The target was a bacterial STAS domain-containing protein, with this sequence: MRAAMPEYYEIKIMGHLDLHWSDWFAGMKLTHLEGDETLLAGTLPDQAALHSLLERIRDLNLTLILVNCGSPSTQDADKNNKE

The starting design was a 93-residue minibinder: DSASTKRIVRKIKQFLRNIIENGGDNAKPLLLVLEVFIDQLVRDYGVSEDEEDEIRELLDEANQAASDGYGNWTFSIRGNNLEFIFRRRKRSQ

In silico complex, binder last:
Amino acid sequence: MRAAMPEYYEIKIMGHLDLHWSDWFAGMKLTHLEGDETLLAGTLPDQAALHSLLERIRDLNLTLILVNCGSPSTQDADKNNKE
Amino acid sequence: DSASTKRIVRKIKQFLRNIIENGGDNAKPLLLVLEVFIDQLVRDYGVSEDEEDEIRELLDEANQAASDGYGNWTFSIRGNNLEFIFRRRKRSQ
């Protein structure tokens, strides 16, 4: 009934955001991807934290491409490595 | 262009109606993300006032139908073509 558990998010934005912005984005790890995208990855404690992160994306006029909520991509990357 | 924008708007409306009709288990965080995409479309791509009003009404209705919770999902818009893609991952309870 309570949904207070932290959730893992992967968020992609268009462009290469300066990596020192990680503190601005709730301490999420910023990684530059191929194709002129930036990945923000990390755990957010609740929906209010997600909302605040999304507001920052809007404040910086960044273009949001993808949001993934769930299992860390590290697990999927290991399986993709086999395939 | 206006045709690509109308296509995306149509897909977003279909998605919201699906949540309204079929329930939105663990959909509230997704709707937060979708609101940002809608703002992005209105600001950057010139969504008409009538389309914006309809989408925001559907968003309100979807929020009333959606529950809080956790779960696996992916939401994306692809590239310059503004393709809307939604995939639910590991959604079971």

The site had two adjoining parts. The binder's helix 2 lay against a target helix, setting Val33, Val36 and Phe37 on a hydrophobic patch formed by target Leu54, Leu64 and Val67. Further along, binder Asp39, Gln40 and Arg43 made polar contacts with target Arg58, the Leu64 backbone and Asn61, respectively. Alongside, the binder's strand 1 paired with a target strand through backbone hydrogen bonds to Ile65, Val67 and Cys69. All structures and binding outcomes described here were predicted, not measured.

The first variant combined G23Y, in a loop, with I77L, in strand 1, and scored far above the starting design. Binder position 23 had no persistent target contact before or after, while Leu77 kept the backbone hydrogen bond to target Ile65. Next door, binder Arg78 gained a salt bridge to target Glu37 and packing against Ile65, though it also approached the positive Lys12. Those contacts may explain the gain, but neither mutation could be credited alone. Both were carried forward in the incumbent, the best design so far.

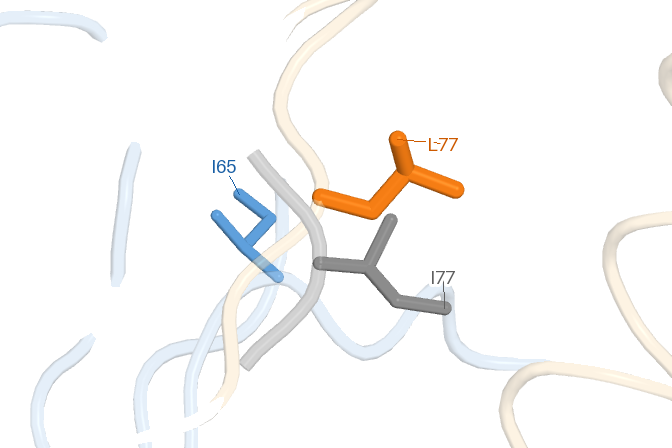
I77L beside target Ile65, with the old side chain in gray, the new one in orange and the target in blue. The close-ups each come from a single predicted structure, whose polar contacts are dashed; the discussion ignores those that don't recur across predictions.

W73H, in strand 1, had a strongly negative predicted effect. The tryptophan had rested against target Tyr9, Val67 and Cys69 and shared a backbone hydrogen bond with Cys69. Histidine only grazed Cys69. The binder shifted, its Thr74 leaving target Leu66 and its Leu32 reaching target Leu50. The smaller, more polar ring probably could not cover the same hydrophobic surface.

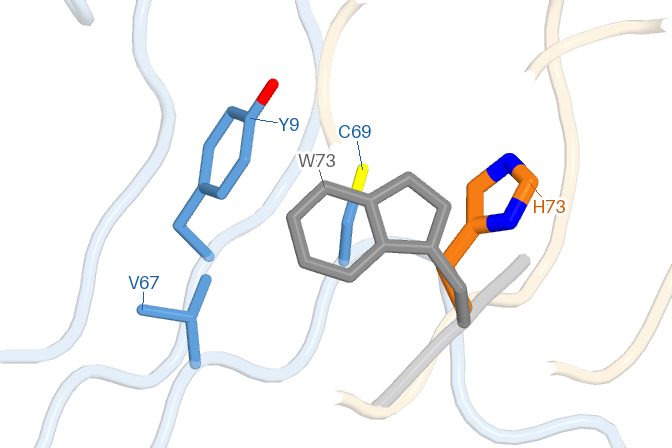
W73H with target Tyr9, Val67 and Cys69.

R78E reversed a charge on strand 1, and the modelled interaction became much weaker. Arginine had paired with target Glu37 and leaned on Ile65, whereas glutamate held no lasting contact, plausibly because Glu37 repelled it. The loss spread along the strand: binder Trp73 came away from target Tyr9 and Val67, and binder Thr74 from target Leu66.

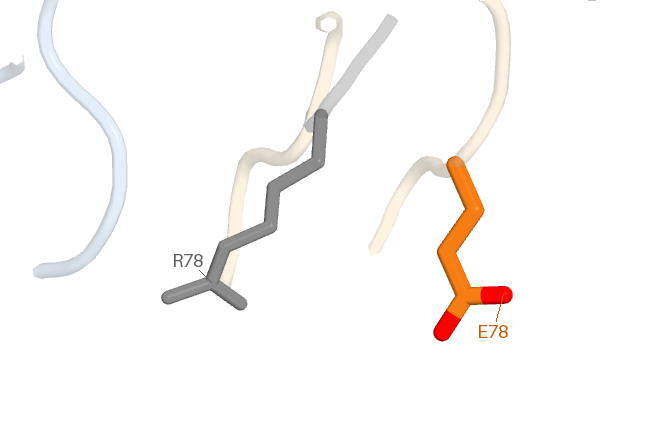
R78E, with the old binder laid onto the new pose and no target residue near enough to draw.

In helix 2, P29L was computed to be highly unfavorable. The incumbent's proline only brushed target Tyr9, Gln47 and Leu50, while leucine settled against Gln47 and Leu50, so the contacts did not explain the result. Proline often suits the beginning of a helix, and its rigidity may have mattered more than the added packing.

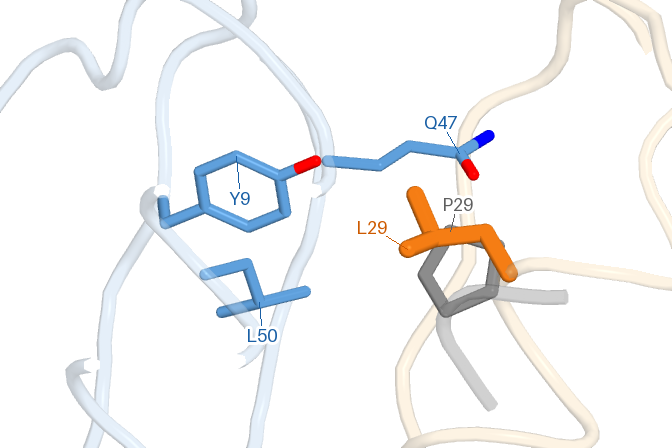
P29L with target Tyr9, Gln47 and Leu50.

F37Y, also in helix 2, scored far below the incumbent. Phenylalanine had packed against target Leu64 and Ile65, but tyrosine kept only a glancing contact with Leu64, and binder Arg78 lost its packing on target Ile65. Tyrosine adds just a hydroxyl, which is costly to bury without a hydrogen-bond partner and probably suited this nonpolar patch poorly.

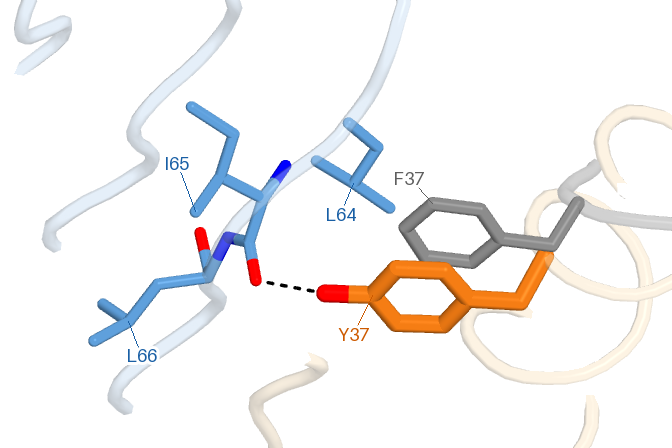
F37Y with target Leu64, Ile65 and Leu66.

With F75I, in strand 1, the modelled interaction grew stronger. Both residues made the same backbone hydrogen bond to target Val67, and the only new contact was a hydrogen bond from the backbone of binder Gly71 to target Glu7. Beta-branched residues such as isoleucine favor strands, so the mutation may have steadied the pairing edge. It joined the incumbent.

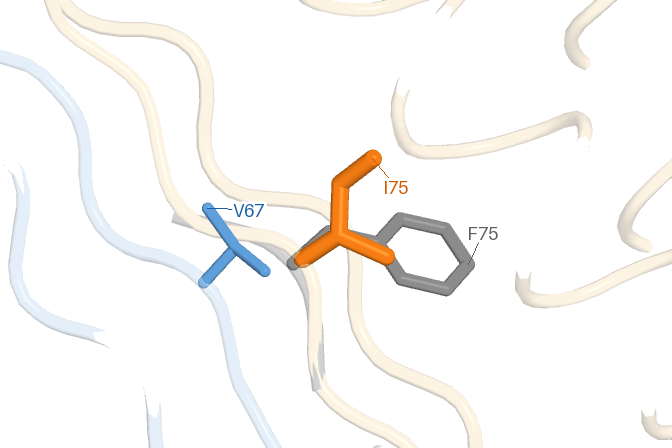
F75I beside target Val67.

D60E, in helix 3, left the prediction essentially unchanged. Neither acidic side chain engaged the target consistently, and the mutation was not kept. The bond between binder Gly71 and target Glu7 disappeared at no evident cost, suggesting that it had contributed little.

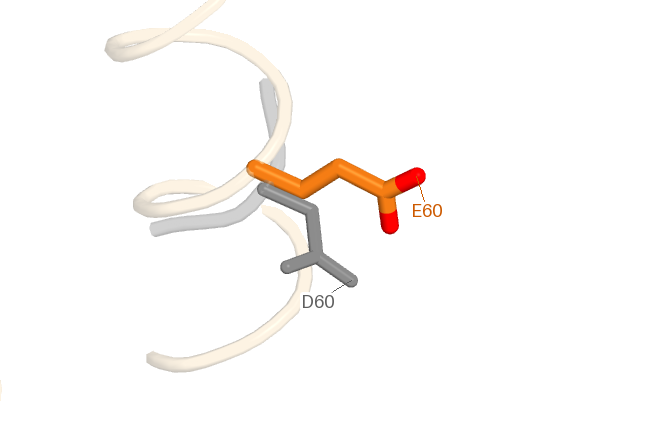
D60E, with no target residue close enough to draw.

V36A shortened a side chain in helix 2 and was expected to help. Valine had touched target Leu54 and Leu64, and alanine retained only Leu54. Binder Gly71 also lost its bond to target Glu7, but binder Phe37 gained packing against target Leu66 and Val67. A smaller residue may have let the helix seat its aromatic neighbor more fully, which is why it pays to look beyond the mutated position. This variant became the incumbent.

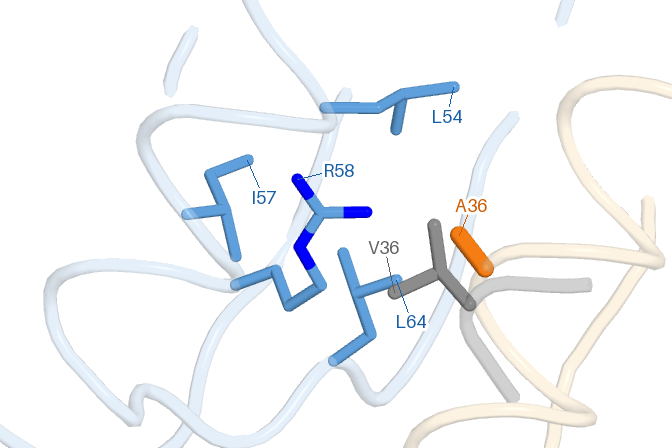
V36A with target Leu54, Ile57, Arg58 and Leu64.

The loop mutation Y70M scored about level with the incumbent. Tyrosine had lain against target Met5 and Glu7, both of which methionine merely skimmed. That packing therefore seemed to matter little, although tyrosine stayed in the design.

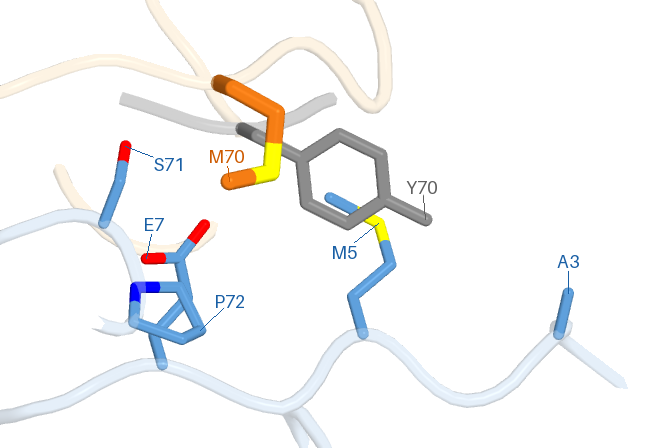
Y70M with target Ala3, Met5, Glu7, Ser71 and Pro72.

For L32T, in helix 2, the predicted effect was neutral. Threonine preserved leucine's contacts with target Leu50 and His51 and added a hydrogen bond to Gln47. Such a bond replaces bonds to water and often yields little net gain, which may have been the case here. Leucine was retained.

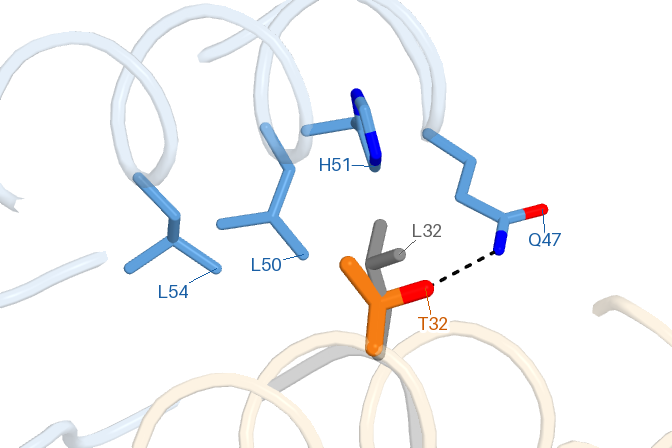
L32T with target Gln47, Leu50, His51 and Leu54.

I75L exchanged one isomer for another in strand 1 and was computed to be unfavorable. The backbone bond to target Val67 survived, and binder Asn72 picked up target Gly70. However, binder Val33 lost target Leu50, and binder Phe37 lost target Leu66 and Val67. Isoleucine had now outscored both phenylalanine and leucine, neither of them beta-branched, suggesting that its shape helped hold the strand and nearby helix in place.

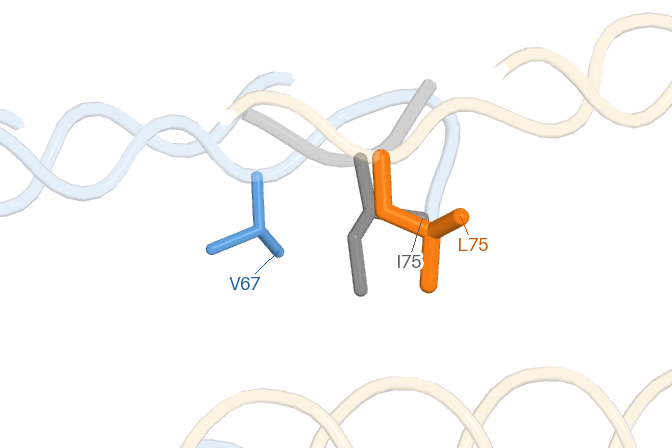
I75L beside target Val67.

G71N, in the loop before strand 1, was expected to hurt. Glycine and asparagine alike made only faint contact with target Glu7, Cys69 and Gly70, so the interface offered no explanation. The loop may have needed a backbone conformation that glycine adopts more easily.

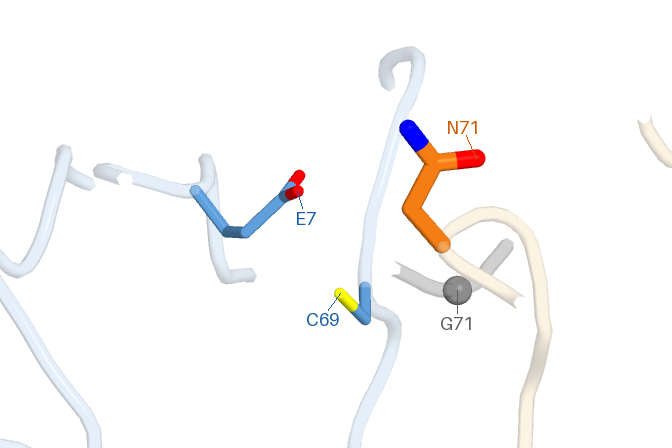
G71N with target Glu7 and Cys69.

Near the binder's C terminus, the loop mutation R88Y made no appreciable difference to the prediction. Neither arginine nor tyrosine held on to the target, consistent with a position outside the interface, and the incumbent stood.

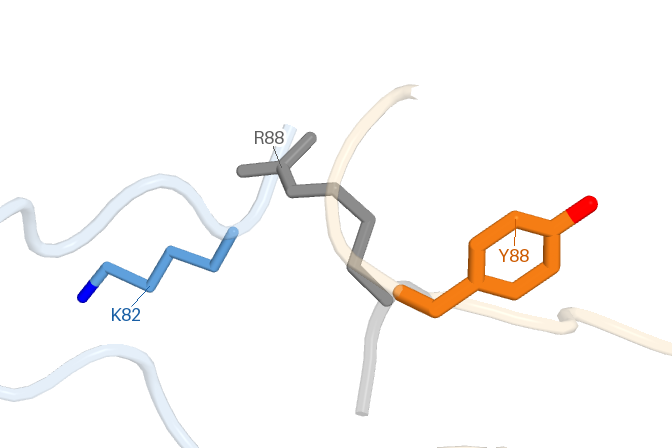
R88Y with target Lys82.

Y70Q put a polar amide in the loop before strand 1, and the modelled interaction stayed about as strong. Glutamine kept tyrosine's packing with target Met5 but not with Glu7, while binder Asn72 gained a hydrogen bond to target Ser71. The mutation was not adopted, but with Y70M it suggested that the aromatic ring was dispensable.

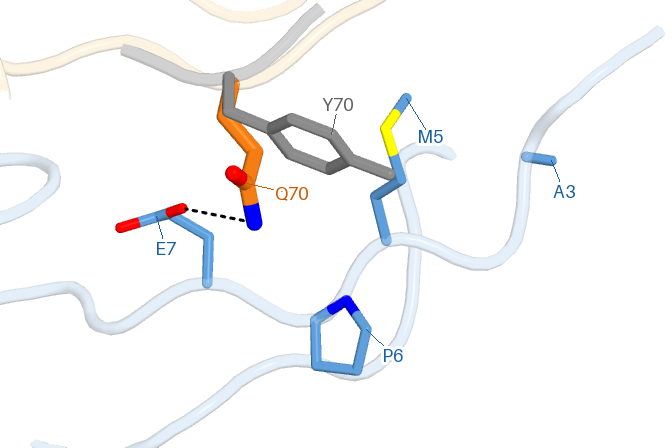
Y70Q with target Ala3, Met5, Pro6 and Glu7.

R78Y, in strand 1, scored on a par with the incumbent. Tyrosine gave up the salt bridge to target Glu37, kept the packing on Ile65, and replaced the like-charge encounter with Lys12 by a hydrogen bond. Set beside R78E, this implied that a positive charge was optional, and that covering target Ile65 with a compatible polar tip mattered more. Arginine remained.

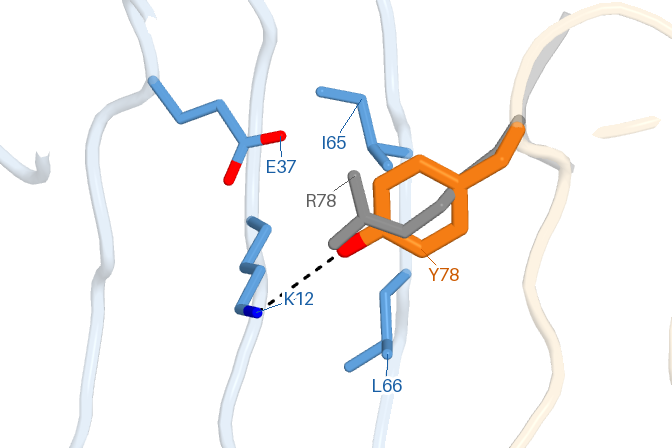
R78Y with target Lys12, Glu37, Ile65 and Leu66.

K28E reversed a charge in helix 2 and was computed to be neutral. Lysine and glutamate each just reached target Gln47, so charge seemed unimportant at this edge of the site. The incumbent was unchanged.

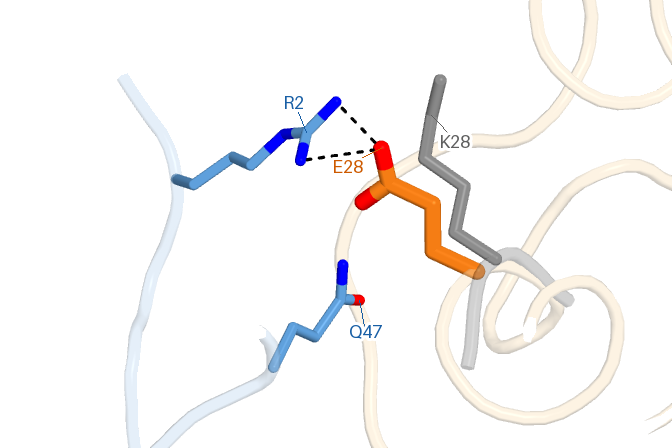
K28E with target Arg2 and Gln47.

D44R, in helix 2, was paired with R87E, in the C-terminal loop, and the predicted effect was negative. Aspartate had hardly met target Thr63, whereas Arg44 packed against it and formed a hydrogen bond. Meanwhile, Glu87 lost the hydrogen bonds that arginine had made to target Asn68 and the Cys69 backbone, and binder Arg43 came near the similarly charged target Arg58. The lost bonds or the repulsion may have outweighed the new contact, but the two mutations' effects could not be separated. Neither was kept.

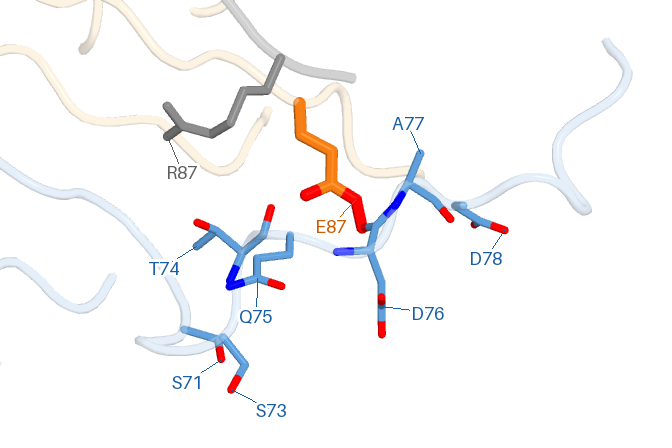
R87E with target Ser71, Ser73, Thr74, Gln75, Asp76, Ala77 and Asp78.

The best design overall carried G23Y, V36A, F75I and I77L, and scored far above the start with a confidently predicted interface: DSASTKRIVRKIKQFLRNIIENYGDNAKPLLLVLEAFIDQLVRDYGVSEDEEDEIRELLDEANQAASDGYGNWTISLRGNNLEFIFRRRKRSQ

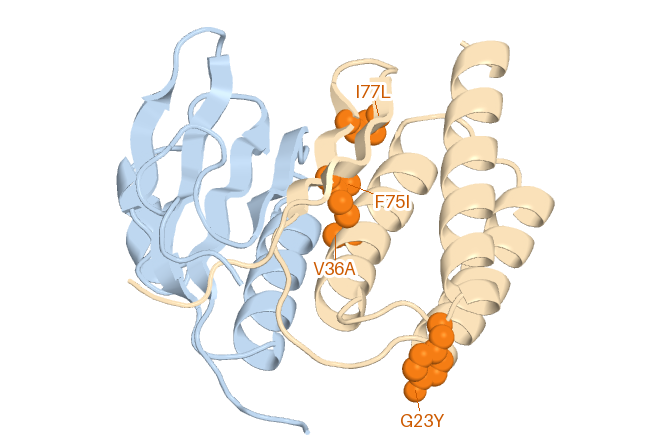
The final complex, with the target in pale blue, the binder in pale orange and the side chains that differ from the start as orange spheres.

The predictions favored a binder that paired a strand with target Ile65, Val67 and Cys69 and laid a helix over the adjacent hydrophobic patch. On the binder's strand, they preferred the large ring of Trp73, isoleucine at 75, and a long side chain at 78, arginine or tyrosine, that covered target Ile65 and found a polar partner. Leu77 and the loop residue Tyr23 were supported only as a pair. On the helix, they favored proline at 29, a small residue at 36 and a nonpolar phenyl ring at 37. Binder Asp39, Gln40 and Arg43 supplied a polar border, though none was tested by mutation.

Binder positions 28, 32, 60, 70 and 88 tolerated the replacements tried. The changes predicted to be worth avoiding were a smaller polar ring at 73, an acid at 78, a hydroxyl on the ring at 37, leucine at 29 or 75, asparagine in place of Gly71, and the combination of D44R with R87E.